# Designing a minibinder against bacterial FabZ

The site on FabZ, a bacterial 3-hydroxyacyl-[acyl-carrier-protein] dehydratase, posed a mixed chemical problem. Nonpolar side chains lay among charged ones and exposed backbone groups, so a binder had to cover greasy surface while compensating polar atoms for the water they lost.

Target sequence: MRFYLLDRVEEIQLNEWAKGIKCWSLSDDVFAEHFPGFPIVPGVLQIESMAQLMGILIEHSYKLSYPDAGKAYPLLSIVQKAKFREPIIPGDQCIVTAKLTSLDIMRATGTAEMHVEGKLKAQSDLSFTIMDGNQIPHNPFIQQRDEYYMALNVKNSIKNR

Starting binder, 77 residues: SDIFDELYDYEFDFSGLSDEEILKQIEKKIEKLKKLVDDAVESGKDEYTPEEIEQLYELAEYVKDEYFKLFELFKNQ

All structures and binding effects here were computed, not measured, and may be mistaken. Each mutant was made from the best design so far, called the working design, and compared with it.

## 1. Y10M

Y10, in the binder's strand, lay against target F84 and shared a backbone hydrogen bond with it. Methionine was predicted to leave binding about the same and was not kept. M10 preserved both contacts, suggesting that the strand pairing did not need a ring here.

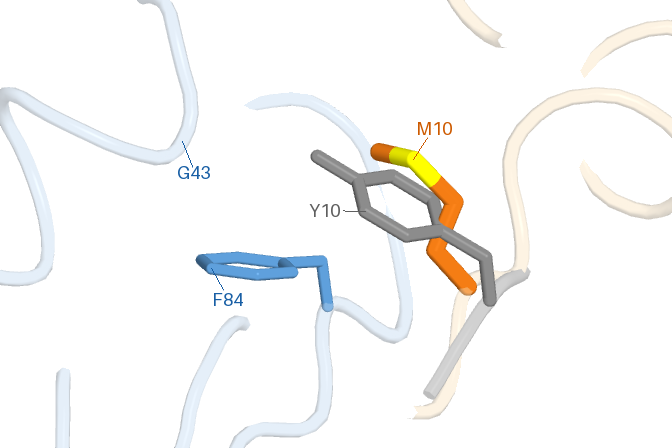
Y10M beside target G43 and F84, with the old side chain gray, the new one orange and target residues blue. Only one of the repeated predictions is pictured each time, with dashes for its possible hydrogen bonds; only those that persist from model to model count as bonds in the text.

## 2. Y8K

Y8, in the binder's first helix, hydrogen-bonded to target Q46 and rested against F84, R85, E86 and P87. Lysine was computed to be highly unfavorable and was discarded. The mutant could not be placed reliably on the target. A flexible cation was probably a poor substitute for a broad ring, particularly beside target R85.

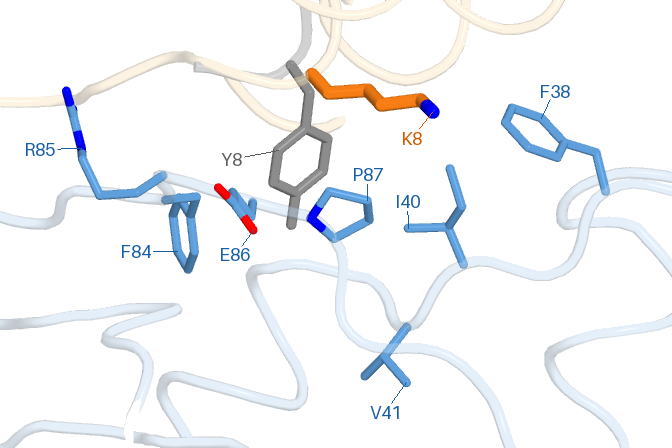
Y8K among target F38, I40, V41 and F84 through P87.

## 3. Y62F and F74N

In the binder's third helix, Y62 touched target H34, F35 and P42 and hydrogen-bonded to the G43 backbone, while binder F74 touched target I78. Together the edits were predicted to boost binding, and both entered the working design.

F62 lost the hydrogen bond but added target I40. N74 met target V79 and hydrogen-bonded to its backbone. The binder also lost its salt bridges to target R85. The new bond may have outweighed the losses, but this mutant alone could not separate the edits.

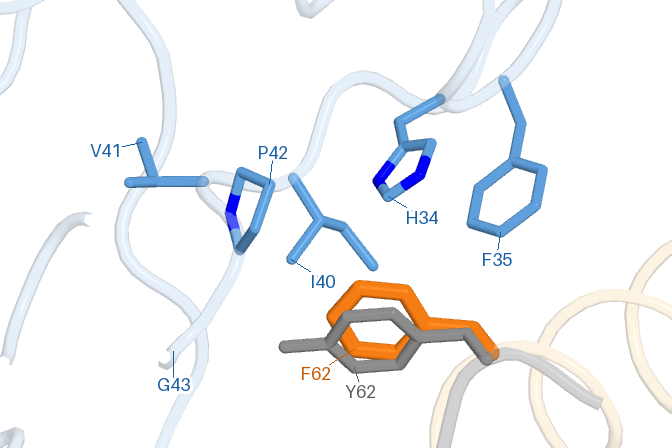
Y62F with target H34, F35 and I40 through G43.

## 4. L70I

Binder L70, in the third helix, sat against target V44 and F84. Isoleucine was computed to be favorable and was carried forward. I70 touched target I47 and V79 instead, and binder F12 gained contact with target V79 and K81. Since the two side chains are isomers, the benefit probably came from shape.

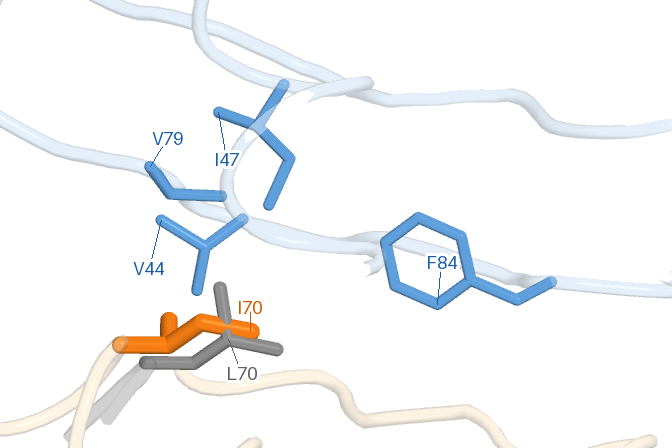
L70I with target V44, I47, V79 and F84.

## 5. E66Q

E66, midway along the binder's third helix, touched target P42 and hydrogen-bonded to the backbone of G43 and V44. The edit was computed to be neutral, so glutamate stayed. Q66 made the same contacts, suggesting that accepting hydrogen bonds mattered more than carrying a charge.

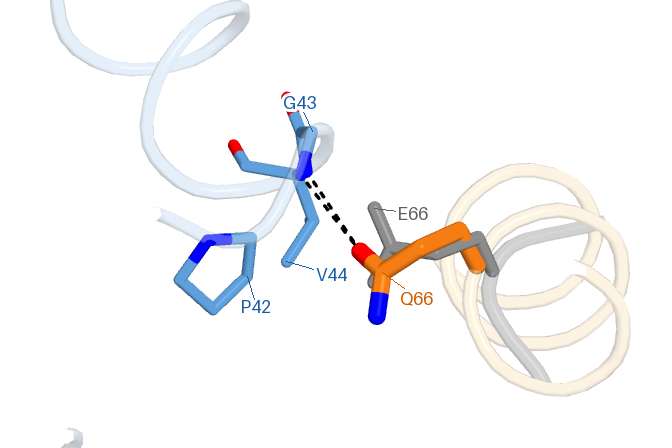
E66Q beside target P42, G43 and V44.

## 6. E11L

On the binder's strand, E11 lay along target K83 and formed a salt bridge with it. Leucine was predicted to diminish binding sharply and was rejected. No dependable bound arrangement emerged. Removing an acid from beside the target's basic strand may have spoiled the charge match.

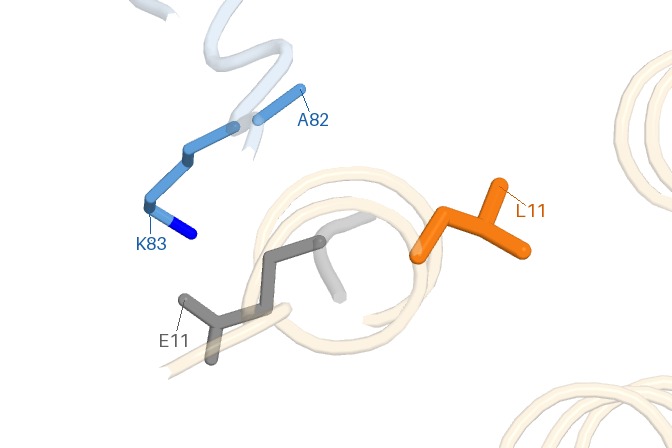
E11L overlaid on the working design's pose, near target A82 and K83.

## 7. L73F

Near the end of the binder's third helix, L73 only grazed target E48, L76 and V79. A boost in binding was predicted for phenylalanine, which joined the working design. F73 settled against target L76 and V79, its larger ring apparently reaching nonpolar surface that leucine had left loosely covered.

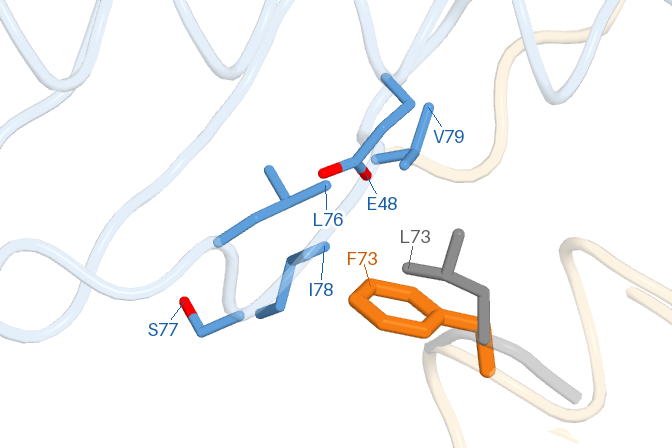
L73F with target E48 and L76 through V79.

## 8. D13N and E58Y

Binder D13, in the strand, touched target K81, and binder E58, in the third helix, touched target F35. The pair was computed to be unfavorable, and neither edit was kept. Both new residues retained those partners, but binder F12 lost contact with target V79 and K81. Removing two acids may have reduced attraction to the basic site, though neither edit could be blamed individually.

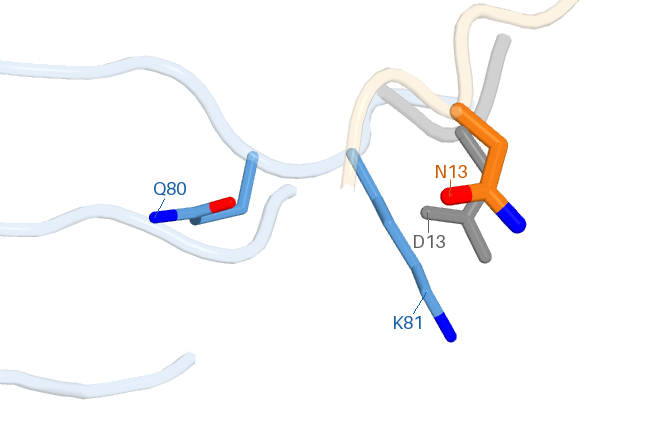
D13N beside target Q80 and K81.

## 9. F62Y

Binder F62 rested on target H34, F35 and P42. Restoring tyrosine was predicted to boost binding, and the working design took it back. Y62 regained the hydrogen bond to the target G43 backbone and touched I40, while binder D9 and E11 again formed salt bridges with target R85. The hydroxyl thus seemed useful, implying that F74N had driven the gain in mutant 3.

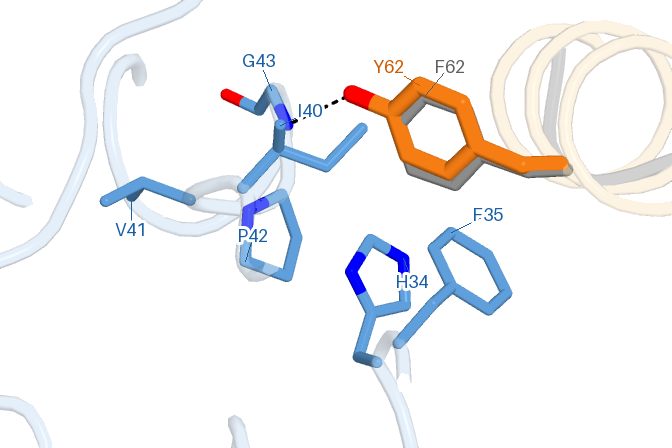
F62Y with target H34, F35 and I40 through G43.

## 10. E66F and N74V

Binder E66 touched target G43 and V44 and hydrogen-bonded to their backbone. Binder N74 touched target I78 and bonded to the V79 backbone. This combination was computed to be strongly unfavorable and was dropped. Its placement on the target was uncertain. Neither new side chain could form hydrogen bonds, a plausible cause, although the bulk of F66 may also have contributed.

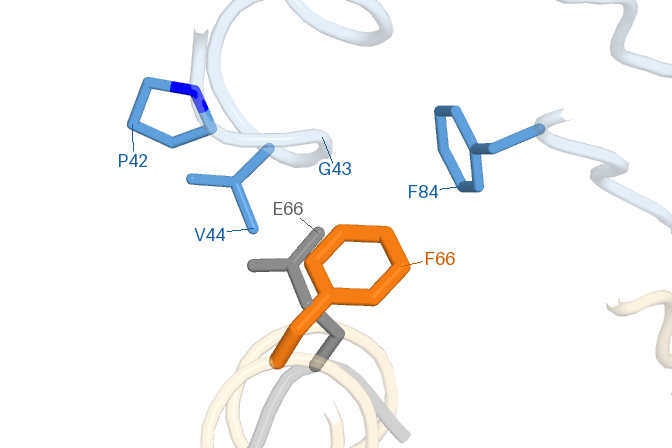
E66F near target P42, G43, V44 and F84.

## 11. Q55F

Q55, early in the binder's third helix, leaned on target F38. Predicted binding hardly moved with phenylalanine, and glutamine remained. F55 reached both F35 and F38 of the target, but binder E58 lost target F35 and binder Y62 lost target I40. The gain and losses may have cancelled.

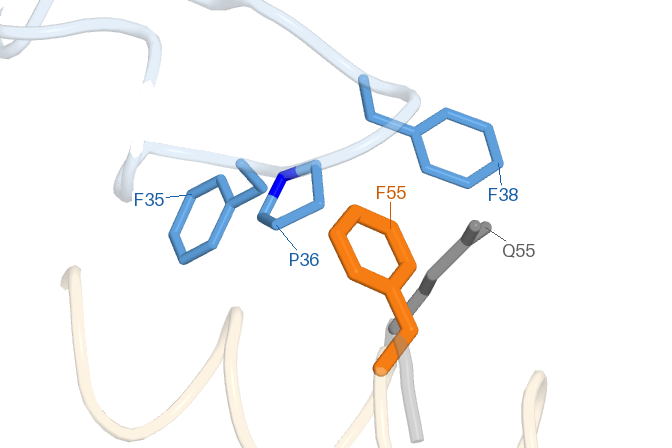
Q55F with target F35, P36 and F38.

## 12. N74I

Binder N74, which touched target I78 and hydrogen-bonded to the V79 backbone, was now changed alone. Isoleucine was predicted to diminish binding greatly, so asparagine stayed. I74 touched target V79 without the bond, and binder F12 lost its packing against target V79, K81 and A82. Nonpolar contact apparently could not replace an amide that helped secure the target's strand.

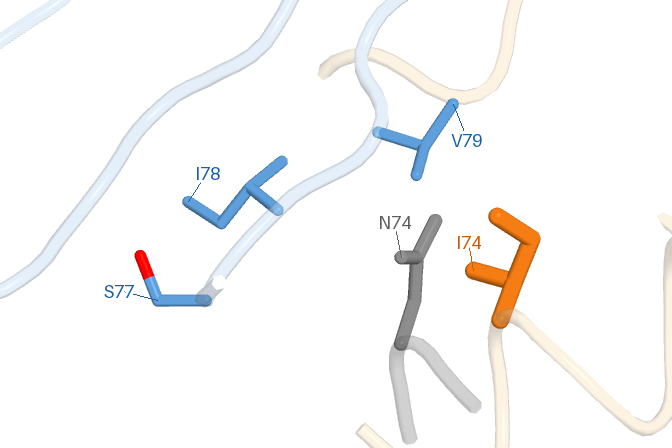
N74I beside target S77, I78 and V79.

## 13. E11Q and L59F

Binder E11 touched target K83 and now formed a salt bridge with R85, while L59, in the binder's third helix, just brushed target I40. The mutant was computed to be very unfavorable and was set aside. Q11 still touched target K83 and F59 lay against target I40, but both salt bridges to target R85 disappeared. Lost charge would agree with E11L, although an effect of L59F could not be excluded.

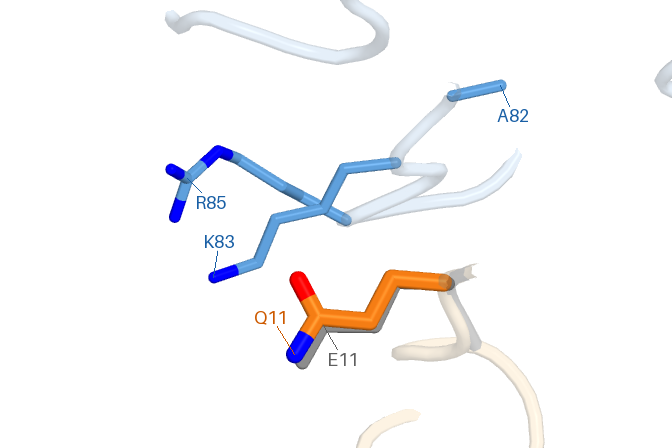
E11Q with target A82, K83 and R85.

## 14. E11D and S15T

Binder E11 engaged target K83 and R85 as before, and S15, in the loop after the binder's strand, skimmed target Q80 and K81. The edits were computed to be neutral together and were not adopted. T15 stayed peripheral, and D11 touched target K83 without a salt bridge. Negative charge at position 11 therefore seemed more important than any particular ion pair.

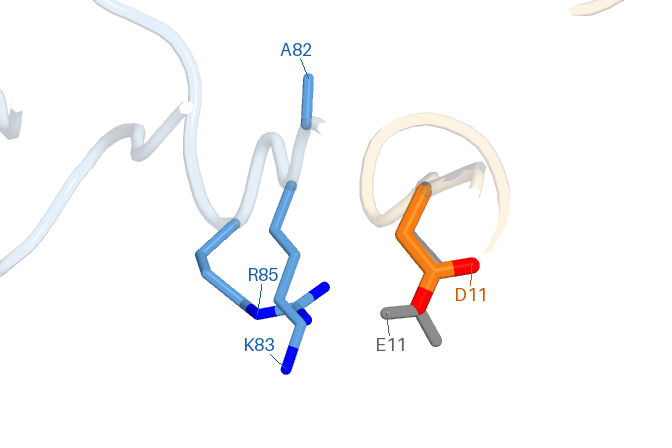
E11D with target A82, K83 and R85.

## 15. Y8H and Q55I

Binder Y8 nestled among target I40 and F84 through P87 and hydrogen-bonded to Q46, while binder Q55 touched target F38. The two edits were predicted to diminish binding severely, and the working design stood. I55 still touched target F38, but H8 retained only target P87. Together with Y8K, this pointed to the missing tyrosine as the likelier cause, though the edits were not separated.

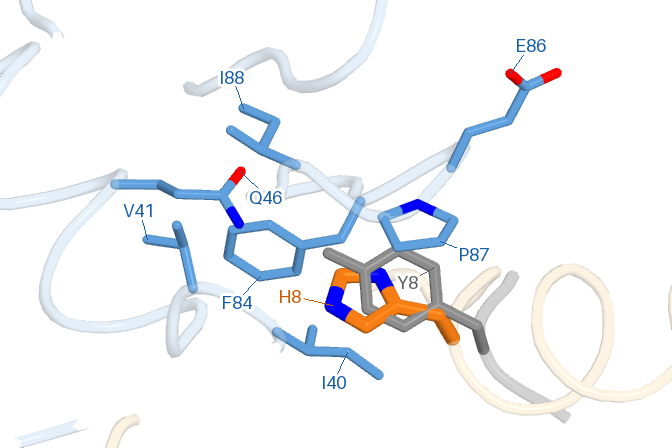
Y8H among target I40, V41, Q46, F84, E86, P87 and I88.

## 16. D9W

D9, in the loop before the binder's strand, lay against target R85 and formed a salt bridge with it. Tryptophan made little predicted difference and was not retained. W9 touched target K83 and R85, while both salt bridges to R85 were lost. Contact between the ring and these long cationic side chains may have compensated.

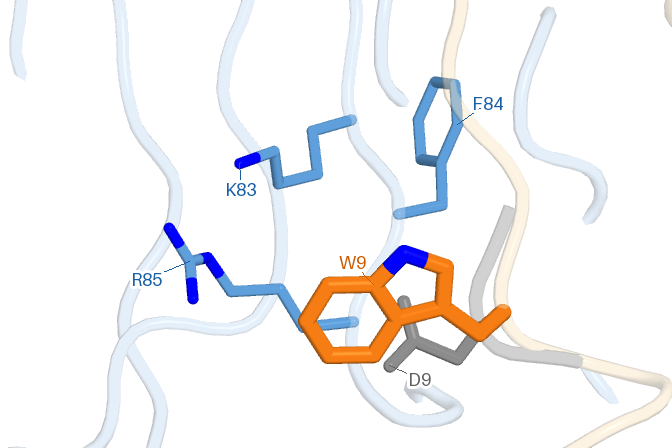
D9W beside target K83, F84 and R85.

## The final design and what the target favored

Mutant 9 was the best overall, differing from the start by L70I, L73F and F74N. Together these edits were predicted to boost binding greatly, and the interface was modelled with confidence.

Final sequence: SDIFDELYDYEFDFSGLSDEEILKQIEKKIEKLKKLVDDAVESGKDEYTPEEIEQLYELAEYVKDEYFKIFEFNKNQ

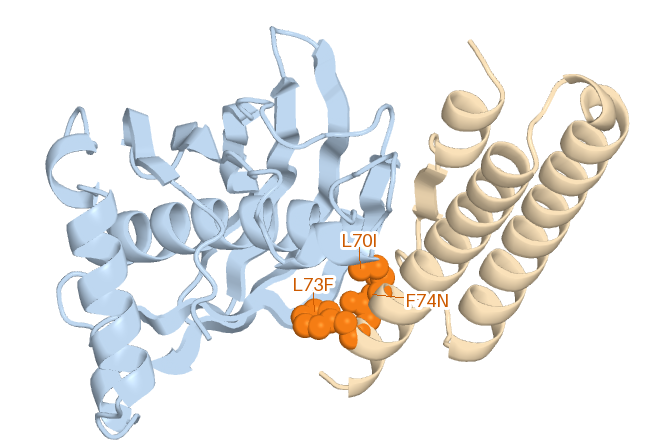
The final complex, with the target pale blue, the binder pale orange and side chains that differ from the start as orange spheres.

The predictions favored a binder whose backbone at positions 10, 12 and 14 paired with target F84, A82 and Q80. Around that strand, they favored tyrosines at binder positions 8 and 62, combining ring contact with hydrogen bonds to target Q46 and G43, respectively. An acid suited binder position 11. The third helix did best with polar groups facing target backbone, namely glutamate or glutamine at 66 and asparagine at 74, and with isoleucine at 70 and phenylalanine at 73 covering the nonpolar surface around target V79.

The predictions argued against replacing binder Y8, removing the charge at 11 or making 74 nonpolar. Paired edits cast less certain doubt on a ring at 66 and on losing the acids at 13 and 58. Extra aromatic bulk at binder positions 9 and 55 brought no computed gain.